Trials on a minibinder for AlpA

The target is the DNA-binding transcriptional regulator AlpA, from Comamonadaceae.

Target sequence: MKRKEEAQIKEDQPMPSPTMPRLLTLEQVLELTTISRSTWYRGVKARVYPQAVKISARRRAWREDQIARLVA

Starting binder: PHITDDQFQRAGDDAYRNLVRKYGRGALNLSFDVMKREILAVLRRNHPGISKASLKDLIDAYFDQYPKDVMEILREIVNQ

The predicted pose of the binder on its target:
Amino acid sequence: MKRKEEAQIKEDQPMPSPTMPRLLTLEQVLELTTISRSTWYRGVKARVYPQAVKISARRRAWREDQIARLVA
Amino acid sequence: PHITDDQFQRAGDDAYRNLVRKYGRGALNLSFDVMKREILAVLRRNHPGISKASLKDLIDAYFDQYPKDVMEILREIVNQ
Repeated sequence: MKRKEEAQIKEDQPMPSPTMPRLLTLEQVLELTTISRSTWYRGVKARVYPQAVKISARRRAWREDQIARLVA
Repeated sequence: PHITDDQFQRAGDDAYRNLVRKYGRGALNLSFDVMKREILAVLRRNHPGISKASLKDLIDAYFDQYPKDVMEILREIVNQ
């Protein structure tokens, strides 16, 4: 019973997929890069930093793999 | 000493609502300088410990990068 439930949970749990991009919020990007918000906006505009995926007019996200390359 | 994205966007919404209350649909014809001044006023009220210069720099950088999104948000609020 315990093993069946654990297997069922693992089978039902979302797993990272190599084809599925992970997205970071602006807060997560600023935390990882230690860059200020205004500097980040300017760097995106200047194409020094990756372009966002637009979630809404108020929210953008960045692909984790692109941010990882910046901090590597 | 920094504001979160949620705090910044909320201040923007408050500012846009203030302008729409004042100007109605005429708010769509306001300059970005008018919008920036209203956002700055809201942020200074909500975050008195952050310098005016830092808040202005943030607002300028945001408007420079996302002017179309600013207009999209303003249109949404006008049409509410």

Every structure and binding outcome here comes from computed predictions, not from measurement.

Trial 1. In your opinion, do the binder mutations D5E and G49E push predicted affinity up or down from the reference, meaning the best design so far? Prediction: Down. Asp5, in the binder's first helix, rests against the target's Leu26 and forms a salt bridge with its Arg37. The longer Glu5 loses both, keeps a backbone hydrogen bond to the target's Glu27, and brings its negative charge near that residue. Loop position 49 has no lasting target contact, though replacing glycine could strain the loop. Either mutation may be responsible, and the starting design remains the reference.

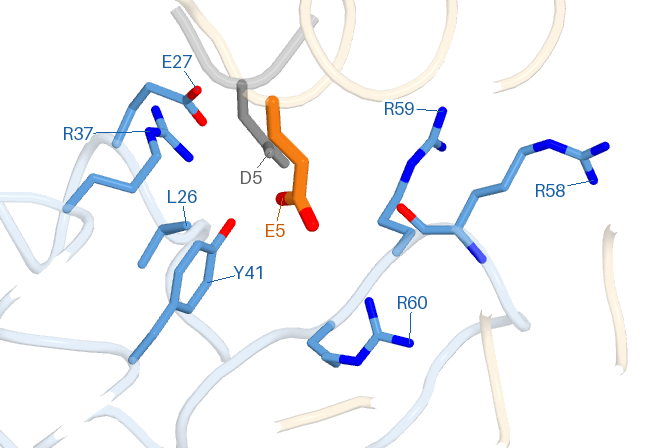
D5E near the target's Leu26, Glu27 and Arg37, with the old side chain gray, the new one orange and target residues blue. Dashes in these pictures mark polar contacts in a single prediction; the text follows the consensus of the predictions, so the two can differ.

Trial 2. Do T4S and Q9M make this a better binder? Prediction: No, it is about the same. Threonine and serine at loop position 4 both just graze the target's Glu27 and Arg37. In the first helix, Gln9 lies against the target's Arg58, whereas Met9 only brushes Arg58 and Tyr41. The glutamine contact seems dispensable, and neither mutation is kept.

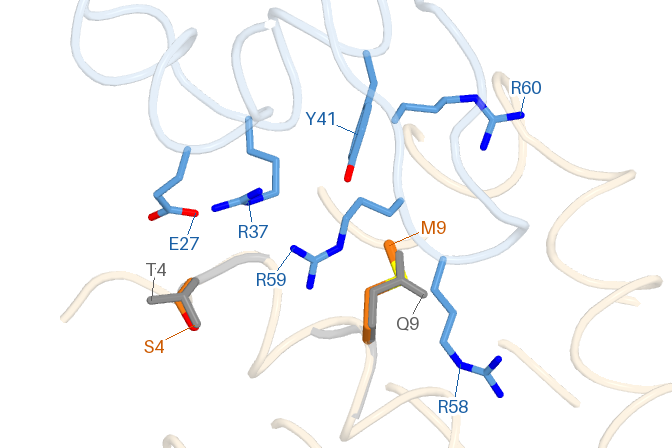
Q9M and T4S with the target's Glu27, Arg37, Tyr41 and Arg58.

Trial 3. Would the binder bind better or worse after E72L and I73V? Prediction: Far worse, with no reliable bound arrangement. In the binder's fifth helix, Glu72 pairs with the target's Lys54 and leans on Ala57, while Ile73 covers Ala57 and Arg58. Leucine cannot form a salt bridge, and valine offers less nonpolar surface. Either loss could matter, and both mutations are dropped.

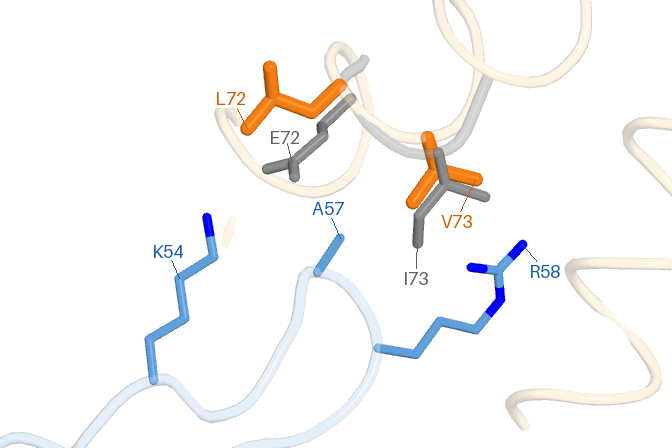
I73V and E72L laid onto the earlier design's pose, beside the target's Lys54, Ala57 and Arg58.

Trial 4. Give a verdict on D5E with K68E: tighter, looser or the same binding? Prediction: Tighter. Glu5 again lacks the salt bridge to the target's Arg37, but now keeps the Leu26 contact as well as the backbone bond to Glu27. In the fifth helix, Lys68 has no steady partner, and Glu68 lightly touches the target's Arg60. The binder's Asp69 loses its contact with Ala57. Swapping positive charge for negative near an arginine plausibly helps, although K68E is not tested alone. Both mutations enter the reference.

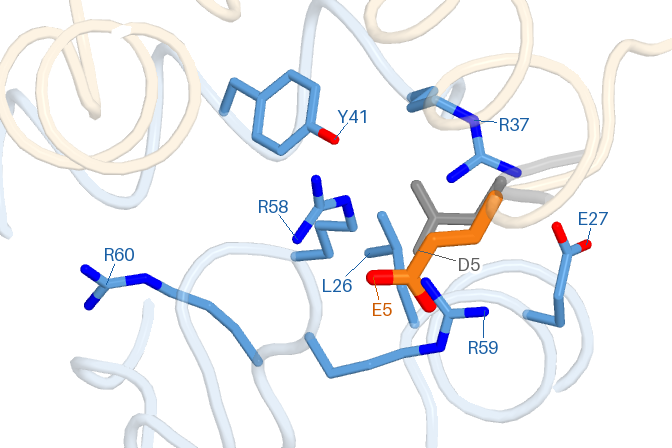
D5E among the target's Leu26, Glu27, Arg37 and Arg59.

Trial 5. Will I3L and T4S let the binder engage the target more strongly? Prediction: Yes, more strongly. Leu3, in the binder's opening loop, makes the same backbone hydrogen bond to the target's Arg37 as Ile3. Ser4 skims Glu27 and Arg37 just as Thr4 does. These unchanged contacts do not explain the gain. Both mutations are carried forward.

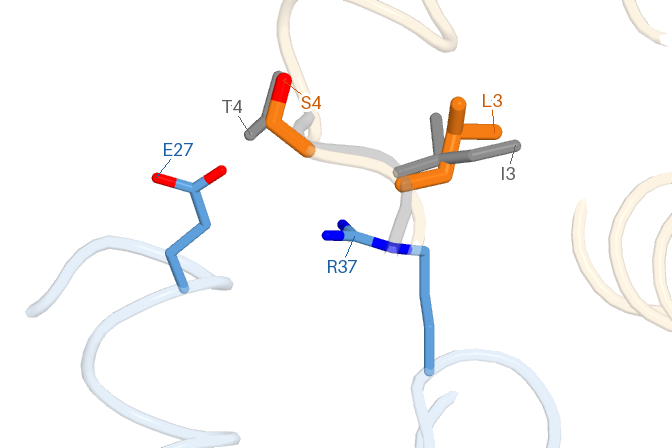
I3L and T4S beside the target's Glu27 and Arg37.

Trial 6. Explain what L3D and E68W do to binding. Prediction: They impair it severely, and the model finds no convincing complex. In the current reference, Glu68 forms a salt bridge with the target's Arg60, which a bulky, neutral tryptophan cannot replace. Leu3 bonds to Arg37 through the backbone, so aspartate could in principle do likewise, but its charge may unsettle the loop. The lost bridge is a plausible but unproven cause, and the reference stands.

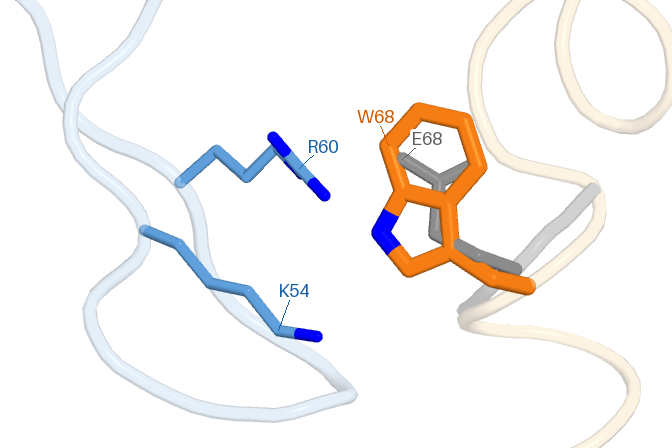
E68W laid onto the earlier design's pose, near the target's Lys54 and Arg60.

Trial 7. Would you expect S4T and E5D to move affinity up or down? Prediction: Neither direction, it seems. Thr4 stays as peripheral as Ser4. Asp5 retains the contacts of Glu5 with the target's Leu26 and Glu27, and adds salt bridges to Arg37 and Arg59. Such bridges may be worth little if they are exposed to water, which competes for the charges. The reference keeps Ser4 and Glu5.

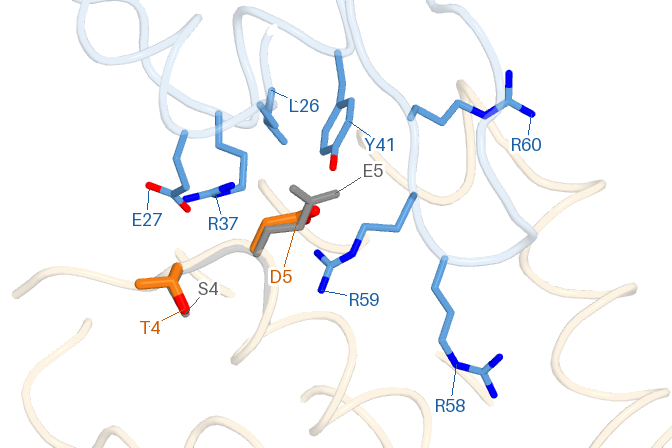
E5D and S4T with the target's Leu26, Glu27, Arg37 and Arg59.

Trial 8. Is the binder improved by D13G and Q65D? Prediction: No, it is much worse, and its placement on the target becomes uncertain. Asp13, in the first helix, forms a salt bridge with the target's Arg58. Glycine removes that charge and tends to destabilize helices. Gln65, in the fourth helix, lies against the target's Val44 and Lys45 and hydrogen-bonds to the Lys45 backbone. Aspartate there adds charge to an already acidic stretch of the binder, which may also hurt. Neither mutation is kept.

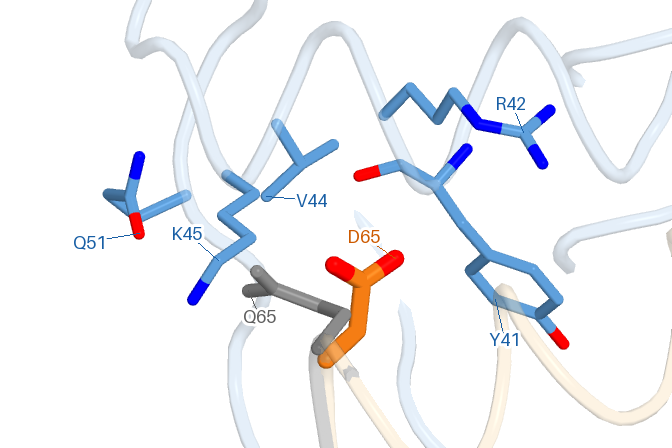
Q65D laid onto the earlier design's pose, near the target's Tyr41, Val44 and Lys45.

Trial 9. Should binding be better or worse with D13P and Y66E? Prediction: Much worse, with no trustworthy docking. Proline gives up the bridge from Asp13 to the target's Arg58 and is likely to disrupt the first helix. Tyr66, in the loop between the fourth and fifth helices, sets its ring against the target's Tyr41 and Arg60. Glutamate might attract the arginine, but cannot supply that broad, flat surface. Both mutations could be damaging, and both are discarded.

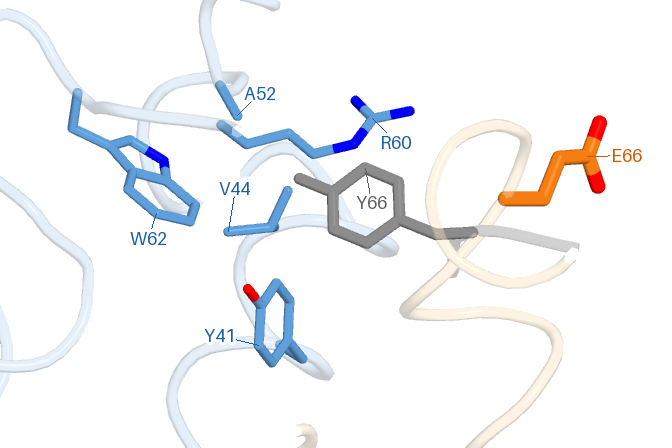
Y66E among the target's Tyr41, Val44, Arg60 and Trp62.

Trial 10. What is your verdict on D13E and E72Q: tighter, looser or unchanged? Prediction: Far looser, without a dependable binding mode. Glu13 keeps the charge with which Asp13 meets the target's Arg58, but has a longer reach. Gln72 keeps the shape with which Glu72 lies on Ala57, but lacks the charge that pairs with Lys54. This suggests that exact length matters at 13, or charge at 72, or both. The reference is unchanged.

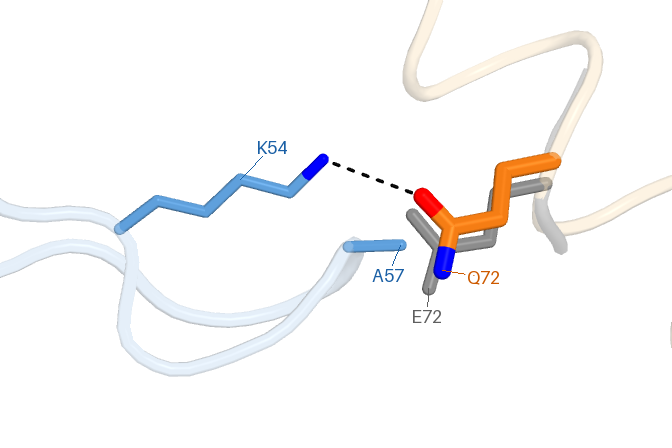
E72Q beside the target's Lys54 and Ala57.

Trial 11. Will the binder hold the target more strongly with I39F and Q65A? Prediction: Yes, more strongly. Ala65 gives up the glutamine's contacts with the target's Val44 and Lys45 and settles against Tyr41. The binder's Asp64 also loses its backbone hydrogen bond to Lys45. Small, helix-favoring alanine may seat the fourth helix better on the tyrosine ring. Position 39, in the third helix, has no steady target contact as either residue, so any benefit from phenylalanine is presumably indirect. The credit cannot be divided, and both mutations join the reference.

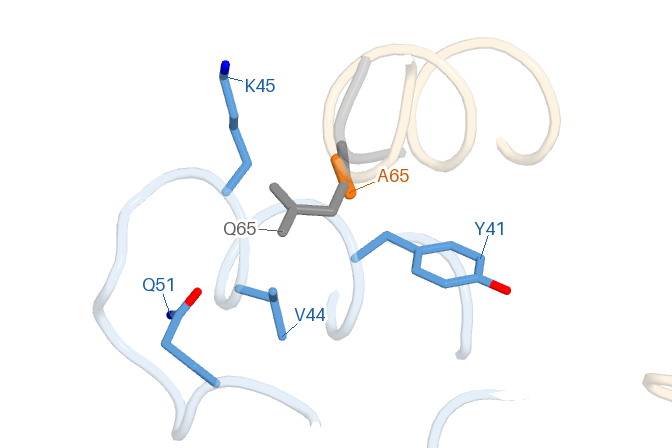
Q65A with the target's Tyr41, Val44 and Lys45.

Trial 12. Explain the effect of L3V and Q9N on binding. Prediction: They leave it essentially unchanged. Val3 preserves the backbone bond to the target's Arg37. Where Gln9 rests on the target's Arg58, the shorter Asn9 hydrogen-bonds to its backbone. Elsewhere, the binder's Glu5 gains packing and a salt bridge with Arg59, while Asp13 stops packing against Arg58. These exchanges may roughly cancel, and neither mutation is adopted.

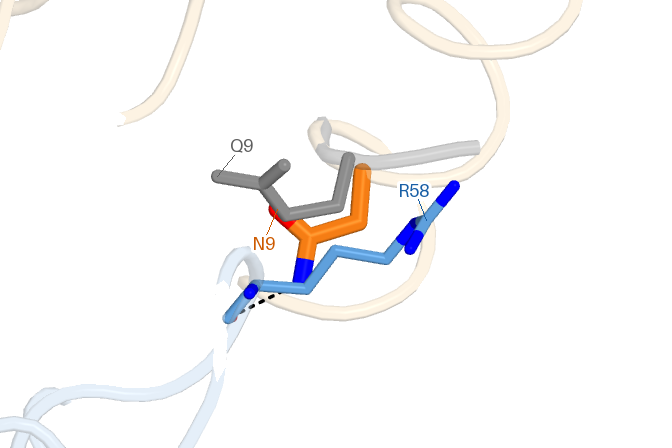
Q9N beside the target's Arg58.

Trial 13. On the reference that now carries Phe39 and Ala65, do you think S4T and E5D raise or lower affinity? Prediction: Neither, apparently. Position 4 still only grazes the target's Glu27 and Arg37, and Asp5 makes just the backbone bond to Glu27 that Glu5 makes. The extra salt bridges of trial 7 do not recur, suggesting that they are incidental. The reference stays.

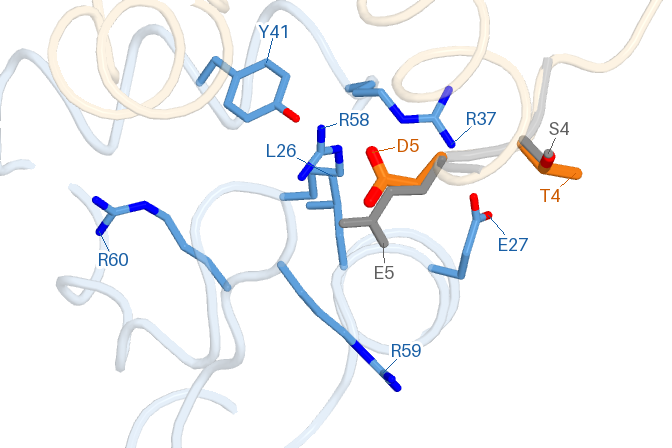
E5D and S4T near the target's Leu26, Glu27 and Arg37.

Trial 14. Do Y62I and I73Y produce a better binder? Prediction: No, a far worse one, for which no credible complex emerges. Tyr62, in the fourth helix, lies against the target's Tyr41, and isoleucine would replace its aromatic face with a smaller, branched group. Ile73 fits against the target's Ala57 and Arg58, where tyrosine may be too large. Either change of shape could spoil the fit, and both are rejected.

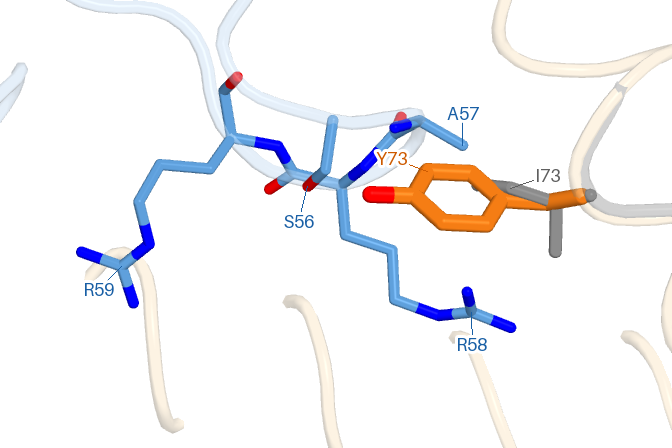
I73Y laid onto the earlier design's pose, by the target's Ser56, Ala57, Arg58 and Arg59.

Trial 15. Would E72K and E76F leave the binder binding better or worse? Prediction: Far worse, with no well-defined position on the target. Along the fifth helix, Glu72 pairs with the target's Lys54 and Glu76 with its Arg58. Lys72 would turn attraction into repulsion, and Phe76 has no charge to offer. The result fits a need for acids on this face, though it does not separate the two positions. Neither mutation is retained.

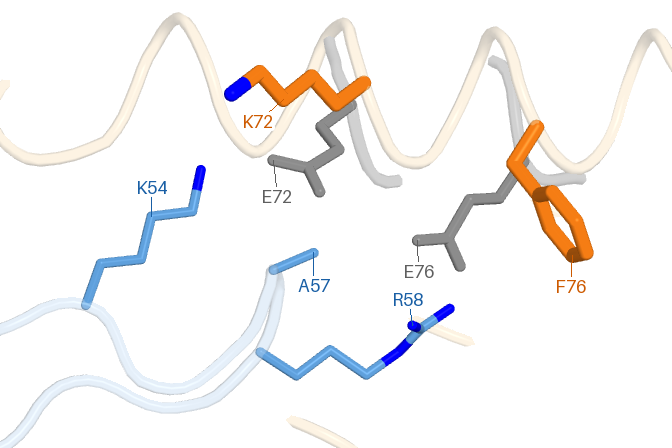
E76F and E72K laid onto the earlier design's pose, with the target's Lys54, Ala57 and Arg58.

Trial 16. Judge S4H with E5D: tighter, looser or the same binding? Prediction: About the same. His4 rests against the target's Glu27, which Ser4 hardly reaches. Asp5 keeps the backbone bond to Glu27, adds packing with Leu26 and Glu27, and forms a salt bridge to Arg37. The binder's Asp69 also regains contact with Ala57. The added contacts bring no clear predicted benefit, again suggesting a tolerant edge of the interface. The reference is unchanged.

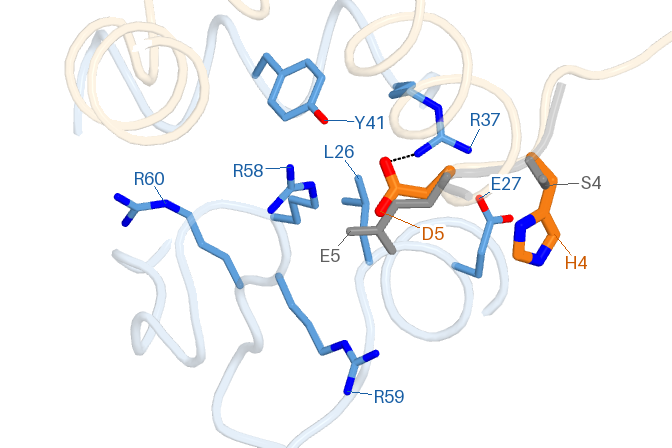
E5D and S4H with the target's Leu26, Glu27 and Arg37.

The best design overall comes from trial 11 and carries I3L, T4S, D5E, I39F, Q65A and K68E. It is predicted to bind far better than the starting design, with a well-defined modelled interface.

Final binder: PHLSEDQFQRAGDDAYRNLVRKYGRGALNLSFDVMKREFLAVLRRNHPGISKASLKDLIDAYFDAYPEDVMEILREIVNQ

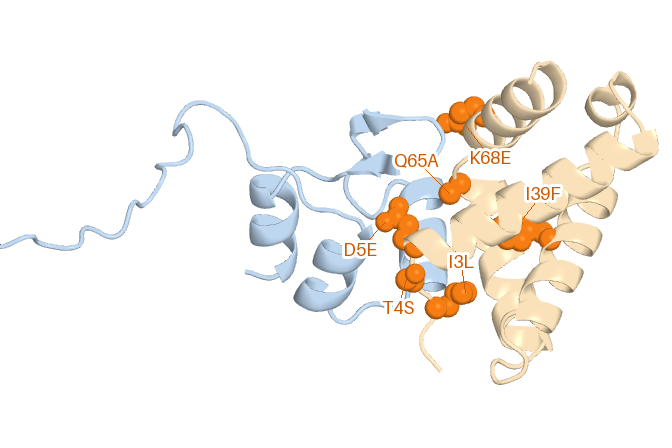
The whole final complex, with the target pale blue, the binder pale orange and side chains that differ from the start as orange spheres.

The predictions favor an acidic binder face against this target's basic residues. The binder's Asp13 and Glu76 meet Arg58, Glu68 and Asp69 meet Arg60, and Asp69 and Glu72 meet Lys54. Asp6 pairs with the target's Arg59 and Asp57 with its Arg42, though neither is varied. The predictions also favor nonpolar cover for the target's Tyr41, from the binder's Leu58, Ala61, aromatic Tyr62 and Tyr66, and small Ala65, along with a medium-sized Ile73 against the target's Ala57 and Arg58.

Binder positions 3 to 5 and 9 appear more forgiving, with 3 and 5 holding the target through backbone hydrogen bonds. Since all mutations come in pairs, the cautions are inferences. The predictions argue against replacing Asp13, removing negative charge at 68, 72 or 76, losing the rings at 62 or 66, resizing Ile73, or placing aspartate at 3 or 65.